The binder covers an exposed β-strand on its target, a thioesterase superfamily protein, along with part of a neighboring helix and nearby loops. It is a 70-residue minibinder whose third strand pairs with the target strand through backbone hydrogen bonds. All structures and outcomes here are computed predictions, and none has been measured in the laboratory.

Target sequence: MSPSFPVRIELPITWGQMDAFGHVNNTVYFRMFEEARIQLFREVGIATRTPNGGFSAILAATQCQFRRPMEYPDTARVETGVSRIGSSSFTLLYRVHSEAQAQLAAEGDSVVVWYDYAAAKSAPLPDPLRQQLERLQVS

Starting binder: SPYEGYELEIEPDITEVDGRYYVTFTLSVYDPDGFADRMLMLRLPFNPDDPDDFDRLFDEFLEAAEDFLQ

Predicted structure:
Amino acid sequence: MSPSFPVRIELPITWGQMDAFGHVNNTVYFRMFEEARIQLFREVGIATRTPNGGFSAILAATQCQFRRPMEYPDTARVETGVSRIGSSSFTLLYRVHSEAQAQLAAEGDSVVVWYDYAAAKSAPLPDPLRQQLERLQVS
Amino acid sequence: SPYEGYELEIEPDITEVDGRYYVTFTLSVYDPDGFADRMLMLRLPFNPDDPDDFDRLFDEFLEAAEDFLQ
Repeated sequence: MSPSFPVRIELPITWGQMDAFGHVNNTVYFRMFEEARIQLFREVGIATRTPNGGFSAILAATQCQFRRPMEYPDTARVETGVSRIGSSSFTLLYRVHSEAQAQLAAEGDSVVVWYDYAAAKSAPLPDPLRQQLERLQVS
Repeated sequence: SPYEGYELEIEPDITEVDGRYYVTFTLSVYDPDGFADRMLMLRLPFNPDDPDDFDRLFDEFLEAAEDFLQ
């Protein structure tokens, strides 16, 4: 059974994202994850800008496994969804598909923590946010 | 070792956000042909005034990296 991801975006691969070896630089994939994560944040109501001491998300960890290099020109179809919801954190899964190759290029996950920026520490997920995250679980 | 012939690189990066410091450790793993296999990034709160804190956090990262590589 292939997982069904509730959030999907498309990102064009630009020429400048390639490294000297002619492949998309590995760090670009983390930026692709980030774009999909930001889209999910918009859908669950997490503020993407938290000036001066508010509560919001902070990225604690991310990892990527590379399956196939991507090259310009291409379009990355990036999927994300929630795989785990803890007391103060949640995990997002990612898949990056190369449209030009019709193949999975990369997959990974991120651990996101609900954070009190003023106190510089984690905080419990508010119940409304937990409910929104539950709606966006990978199935 | 399942990683015989692989190349592992660890790079730290220290950042400040609103007077708070963080260290981000990135492990990059390359197969024997030089292609990227996987990457792990961990961001940890960092106290620049504690001379032992970097080493303690690096040890924490190494434990996470060990689990990641299993």

Each round makes one mutation in the template, the best binder so far, which at first is the starting design.

## Round 1: D37P

Binder Asp37, in strand 3, shares a backbone hydrogen bond with target Phe66. Does D37P help or harm binding?

Result: It is predicted to harm binding greatly, and the template stays. Pro37 keeps the Phe66 bond and adds one from its backbone to target Gln65, while binder Phe35 gains contact with target Pro69. These gains do not explain the loss, though proline's rigid ring may strain the strand.

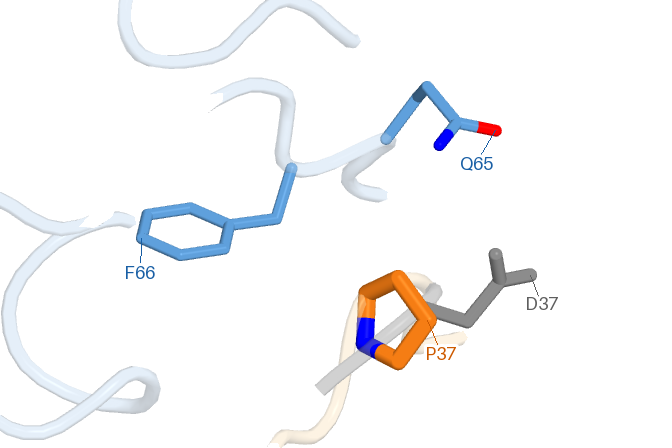
D37P beside target Gln65 and Phe66, with the old side chain gray, the new one orange and target residues blue. In every panel, a dashed line is a polar contact in that particular model; only those that persist from model to model count as bonds in the text.

## Round 2: R20Y

Binder Arg20, in strand 2, hydrogen-bonds to the backbone of target Ala118 and rests against Ala120. What is the expected outcome of R20Y?

Result: Probably unchanged binding, so Arg20 remains. Tyr20 keeps the Ala120 contact, lies against target Tyr117 and bonds to that residue's backbone instead. One grip on this loop seems about as good as the other.

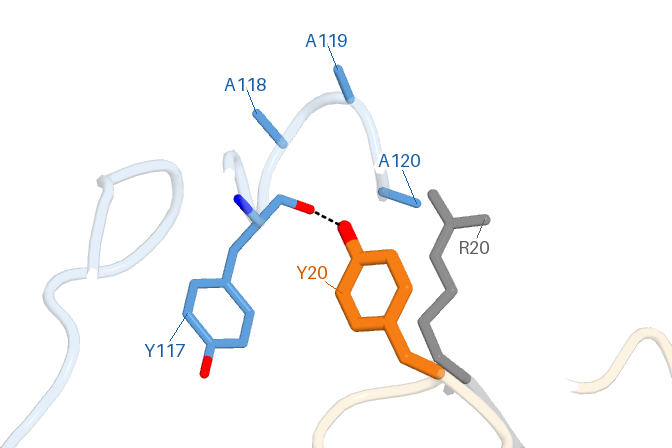
R20Y with target residues Tyr117 through Ala120.

## Round 3: R38F

Binder Arg38, in strand 3, lies against target Gln65. Is the R38F variant a weaker or stronger partner for the target?

Result: Weaker, the prediction suggests, and it is set aside. Phe38 contacts both Gln65 and Gln63 of the target. The ring reaches more of the surface, but may suit these polar amides less well than flexible arginine does.

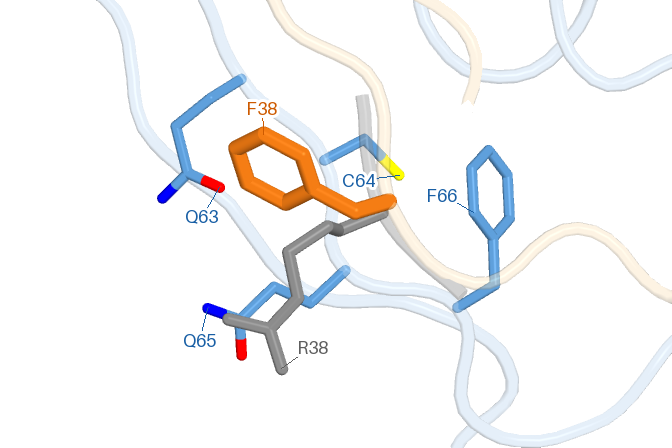
R38F along target residues Gln63 through Phe66.

## Round 4: R38N

R38N puts a short, neutral amide in place of the arginine resting on target Gln65. Is it correct to say that this variant outperforms the template?

Result: No, it is predicted to underperform, and Arg38 stays. Asn38 still meets Gln65, and binder Met41 gains contact with target Leu59. The contacts leave the decline unexplained, but polarity alone seems insufficient here.

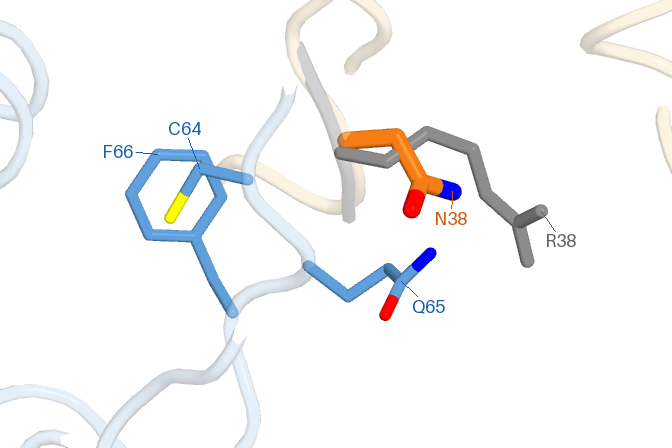
R38N near target Cys64, Gln65 and Phe66.

## Round 5: D18E

Binder Asp18 sits in a loop and has no lasting contact with the target. True or false: the D18E variant would bind better than the template.

Result: False, the two are predicted to tie, and the template is unchanged. Glu18, one carbon longer, just grazes target Thr50 and Pro51. Such a light touch with the same charge probably adds little.

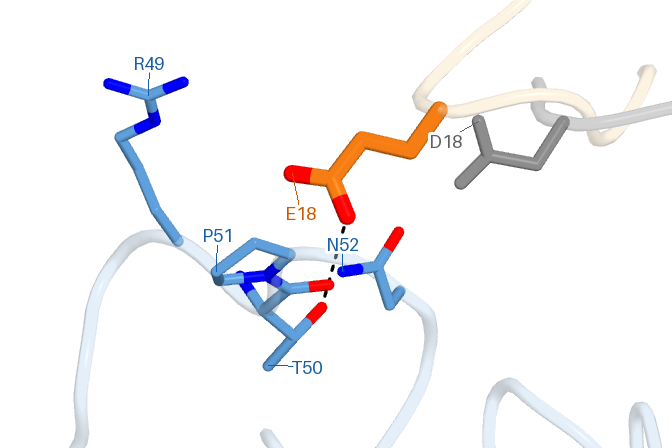
D18E with target residues Arg49 through Asn52.

## Round 6: Y22W

Binder Tyr22, in strand 2, sits against target Ile58. In which direction does Y22W push binding?

Result: Upward, by prediction, and the variant becomes the template. Trp22 keeps the Ile58 contact and also reaches target Tyr115. Its larger ring system probably buries more nonpolar surface by spanning the aliphatic and aromatic side chains.

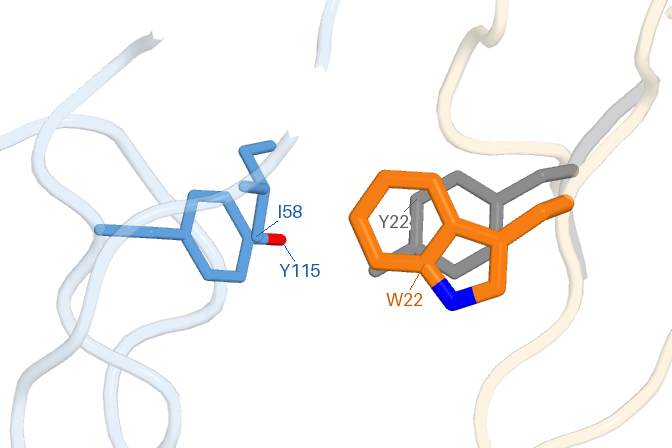
Y22W beside target Ile58 and Tyr115.

## Round 7: R38I

In the template that now carries Trp22, Arg38 still leans on target Gln65. Does R38I help or harm binding?

Result: It harms predicted binding and is dropped. Ile38 only brushes target Cys64, Gln65 and Phe66. Isoleucine generally suits strands, but here that apparently does not make up for losing arginine's fit against Gln65.

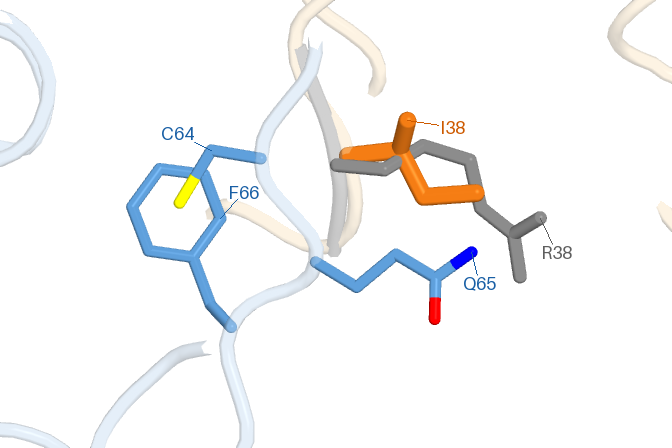
R38I near target Cys64, Gln65 and Phe66.

## Round 8: R38F

Phenylalanine again replaces the arginine next to target Gln65, this time with binder Trp22 present. Is the R38F variant a weaker or stronger partner than the current template?

Result: Weaker again in the prediction, so Arg38 is retained. Phe38 meets target Gln63 and Gln65 as before. The repeat suggests that the penalty does not depend on which aromatic residue occupies binder position 22.

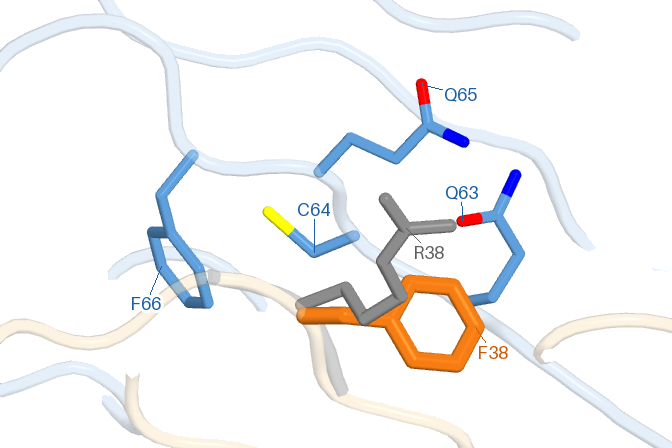
R38F with target Gln63, Cys64, Gln65 and Phe66.

## Round 9: M39L

Binder Met39, in strand 3, nestles among target Asn26, Phe30 and Phe66, and its backbone pairs with that of Cys64. Is it correct to say that M39L improves on the template?

Result: No, it is expected to underperform and is not kept. Leu39 preserves the backbone bond and the Asn26 and Phe66 contacts, but loses Phe30. Methionine's longer, unbranched chain probably reaches a ring that leucine cannot, although both are hydrophobic.

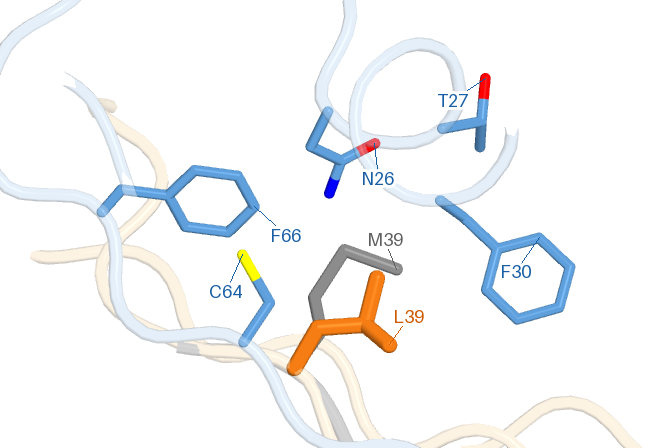
M39L among target Asn26, Thr27, Phe30, Cys64 and Phe66.

## Round 10: D37T

Binder Asp37 meets target Phe66 backbone to backbone. True or false: the D37T variant would outperform the template.

Result: False, it is predicted to underperform, and Asp37 remains. Like proline, Thr37 keeps the Phe66 bond and adds one from its backbone to target Gln65, so the contacts offer no explanation. Aspartate may help shape the binder where its loop enters strand 3, a role both replacements could lose.

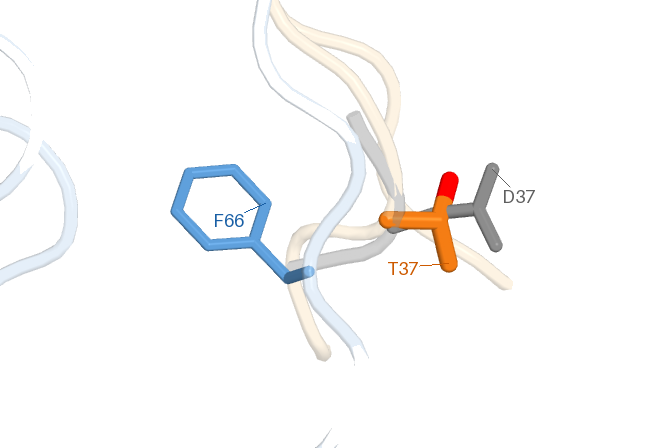
D37T beside target Phe66.

## Round 11: Y30H

Binder Tyr30, in strand 2, makes only glancing contact with target Asn26. In which direction does Y30H push binding?

Result: Sharply downward in the prediction, so Tyr30 stays. His30 has no persistent target contact. Binder Asp37 gains a backbone bond to target Gln65 and contact with Phe66, but binder Phe35 and Ala36 lose their contacts with target His23 and Phe66, respectively. Tyrosine may therefore act indirectly, supporting the loop that carries those two residues.

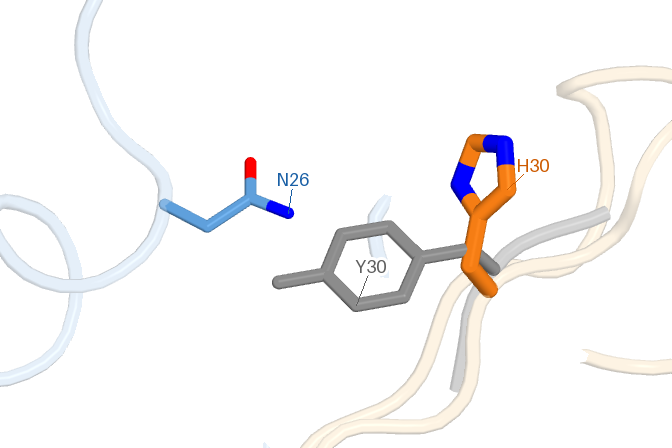
Y30H near target Asn26.

## Round 12: R38D

R38D shortens the binder side chain lying on target Gln65 and reverses its charge. Does it help or harm binding?

Result: It is predicted to harm binding severely and is discarded. The variant cannot be placed reliably on the target, so there are no contacts to interpret. Aspartate's low preference for strands, or extra negative charge on an already acidic binder, might contribute.

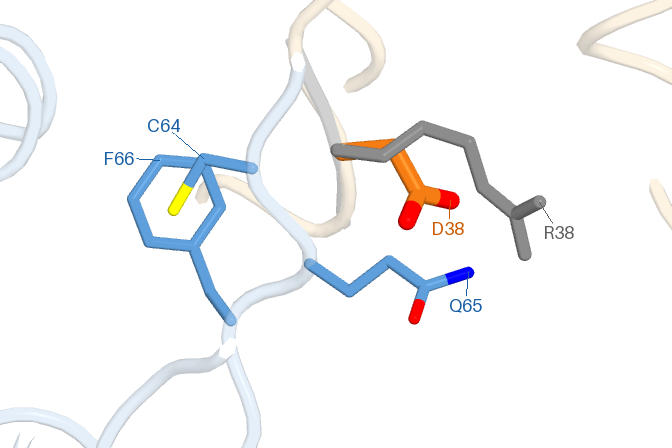
R38D with target Cys64, Gln65 and Phe66.

## Round 13: R38V

R38V exchanges the same arginine, beside target Gln65, for a small branched side chain. What is the expected binding outcome?

Result: Probably unchanged binding, and the template stands. Val38 holds the Gln65 contact. Elsewhere, binder Val17 meets target Tyr117, while binder Asp18 contacts target Asn52 and hydrogen-bonds to the backbone of Gly53. These distant gains may offset the loss of arginine, so the tie need not mean the two residues are locally equivalent.

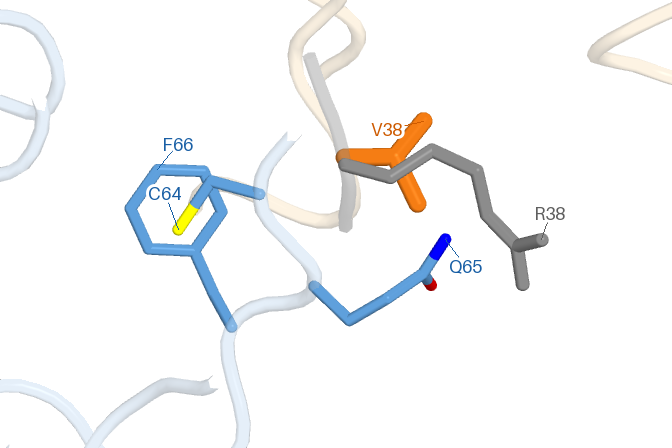
R38V near target Cys64, Gln65 and Phe66.

## Round 14: L42K

Binder Leu42, in strand 3, rests on target Ala61. Is the L42K variant a weaker or stronger partner?

Result: Apparently neither, as modelled, and Leu42 remains. Lys42 only skims target Ala60 and Ala61. Since looser contact and a new charge make little difference, this side chain probably contributes only modestly.

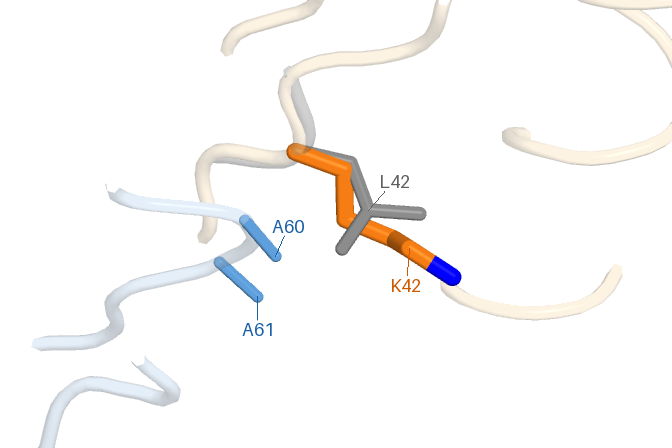
L42K beside target Ala60 and Ala61.

## Round 15: R38L

R38L places a medium-sized hydrophobic residue where binder Arg38 meets target Gln65. Is it correct to say that this variant outperforms the template?

Result: No, its predicted binding is weaker, and it is left behind. Leu38 keeps the Gln65 contact, and binder Met39 gains one with target Thr27. Nothing in these contacts accounts for the decline.

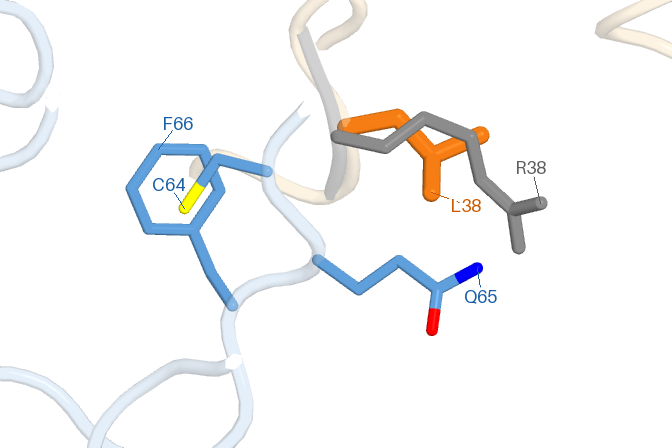
R38L with target Cys64, Gln65 and Phe66.

## Round 16: T26L

Binder Thr26, in strand 2, does not consistently touch the target. True or false: the T26L variant would outperform the template.

Result: True, according to the prediction, and Leu26 joins Trp22 in the template. Leucine lightly touches target Phe30. It may extend the nonpolar cluster that binder Met39 and Met41 form around that ring, though so faint a contact leaves the cause uncertain.

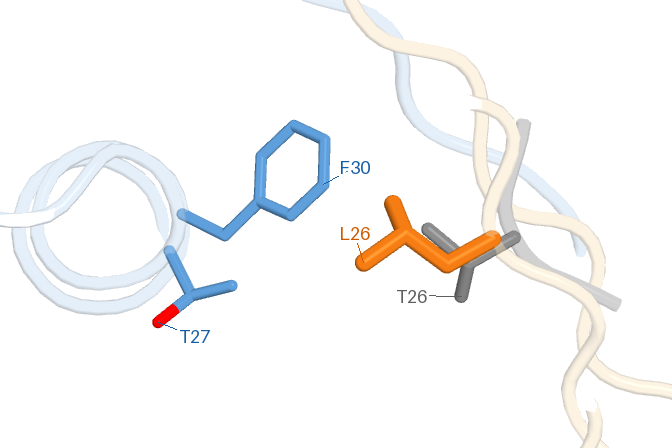
T26L near target Thr27 and Phe30.

## Round 17: R43I

In the current template, binder Arg43 in strand 3 engages the target through a backbone hydrogen bond with Ala60. In which direction does R43I push binding?

Result: Upward, as computed, and the mutation is carried forward. Ile43 keeps the bond and settles against target Leu59 and Ala60. A branched, strand-favoring hydrophobic residue probably suits this nonpolar patch better than a long, charged one.

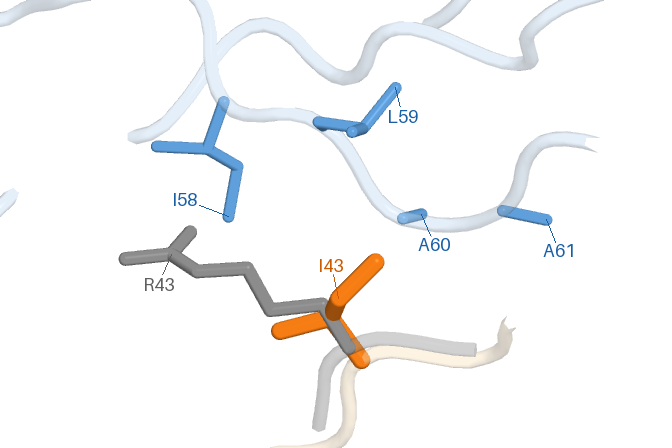
R43I along target residues Ile58 through Ala61.

## What the target wants

The best design is Y22W+T26L+R43I. It is predicted to bind far better than the starting design, and its interface is modelled with confidence.

Final binder: SPYEGYELEIEPDITEVDGRYWVTFLLSVYDPDGFADRMLMLILPFNPDDPDDFDRLFDEFLEAAEDFLQ

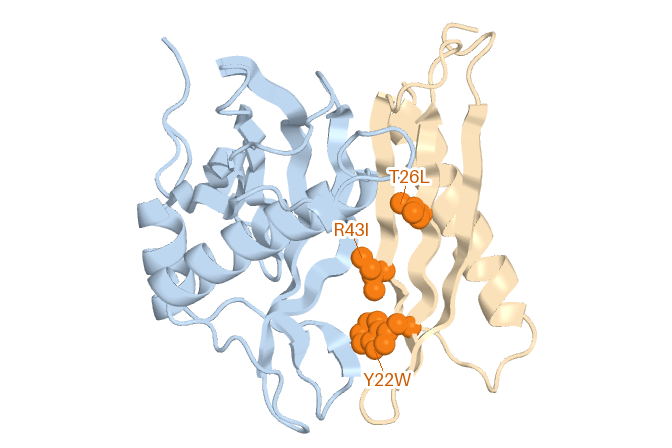
The final complex, with the target pale blue, the binder pale orange and the side chains of Y22W+T26L+R43I as orange spheres.

The predictions favor a binder that pairs with the target's exposed strand, with backbone hydrogen bonds from binder positions 37, 39, 41 and 43 to target Phe66, Cys64, Thr62 and Ala60, respectively. Around this pairing, binder Phe35 meets target His23, binder Ala36 meets target Phe66, and binder Phe68 reaches from its helix to target Gln63.

They also favor hydrophobic side chains matched to the nonpolar patches. Binder position 22 prefers tryptophan, which spans target Ile58 and Tyr115, and position 43 prefers isoleucine, against target Leu59 and Ala60. Target Phe30 is covered by binder Met39 and Met41, with Leu26 at the margin. Reach seems to matter at position 39, where leucine falls short.

Elsewhere on the binder, the predictions favor keeping Tyr30, Asp37 and Arg38, despite their modest contacts. Only valine matches arginine at position 38, while phenylalanine, isoleucine, leucine and asparagine all fare worse. Positions 18, 20 and 42 each tolerate the one replacement tried. The changes most to avoid, for predicted binding, are histidine at 30, proline at 37 and aspartate at 38.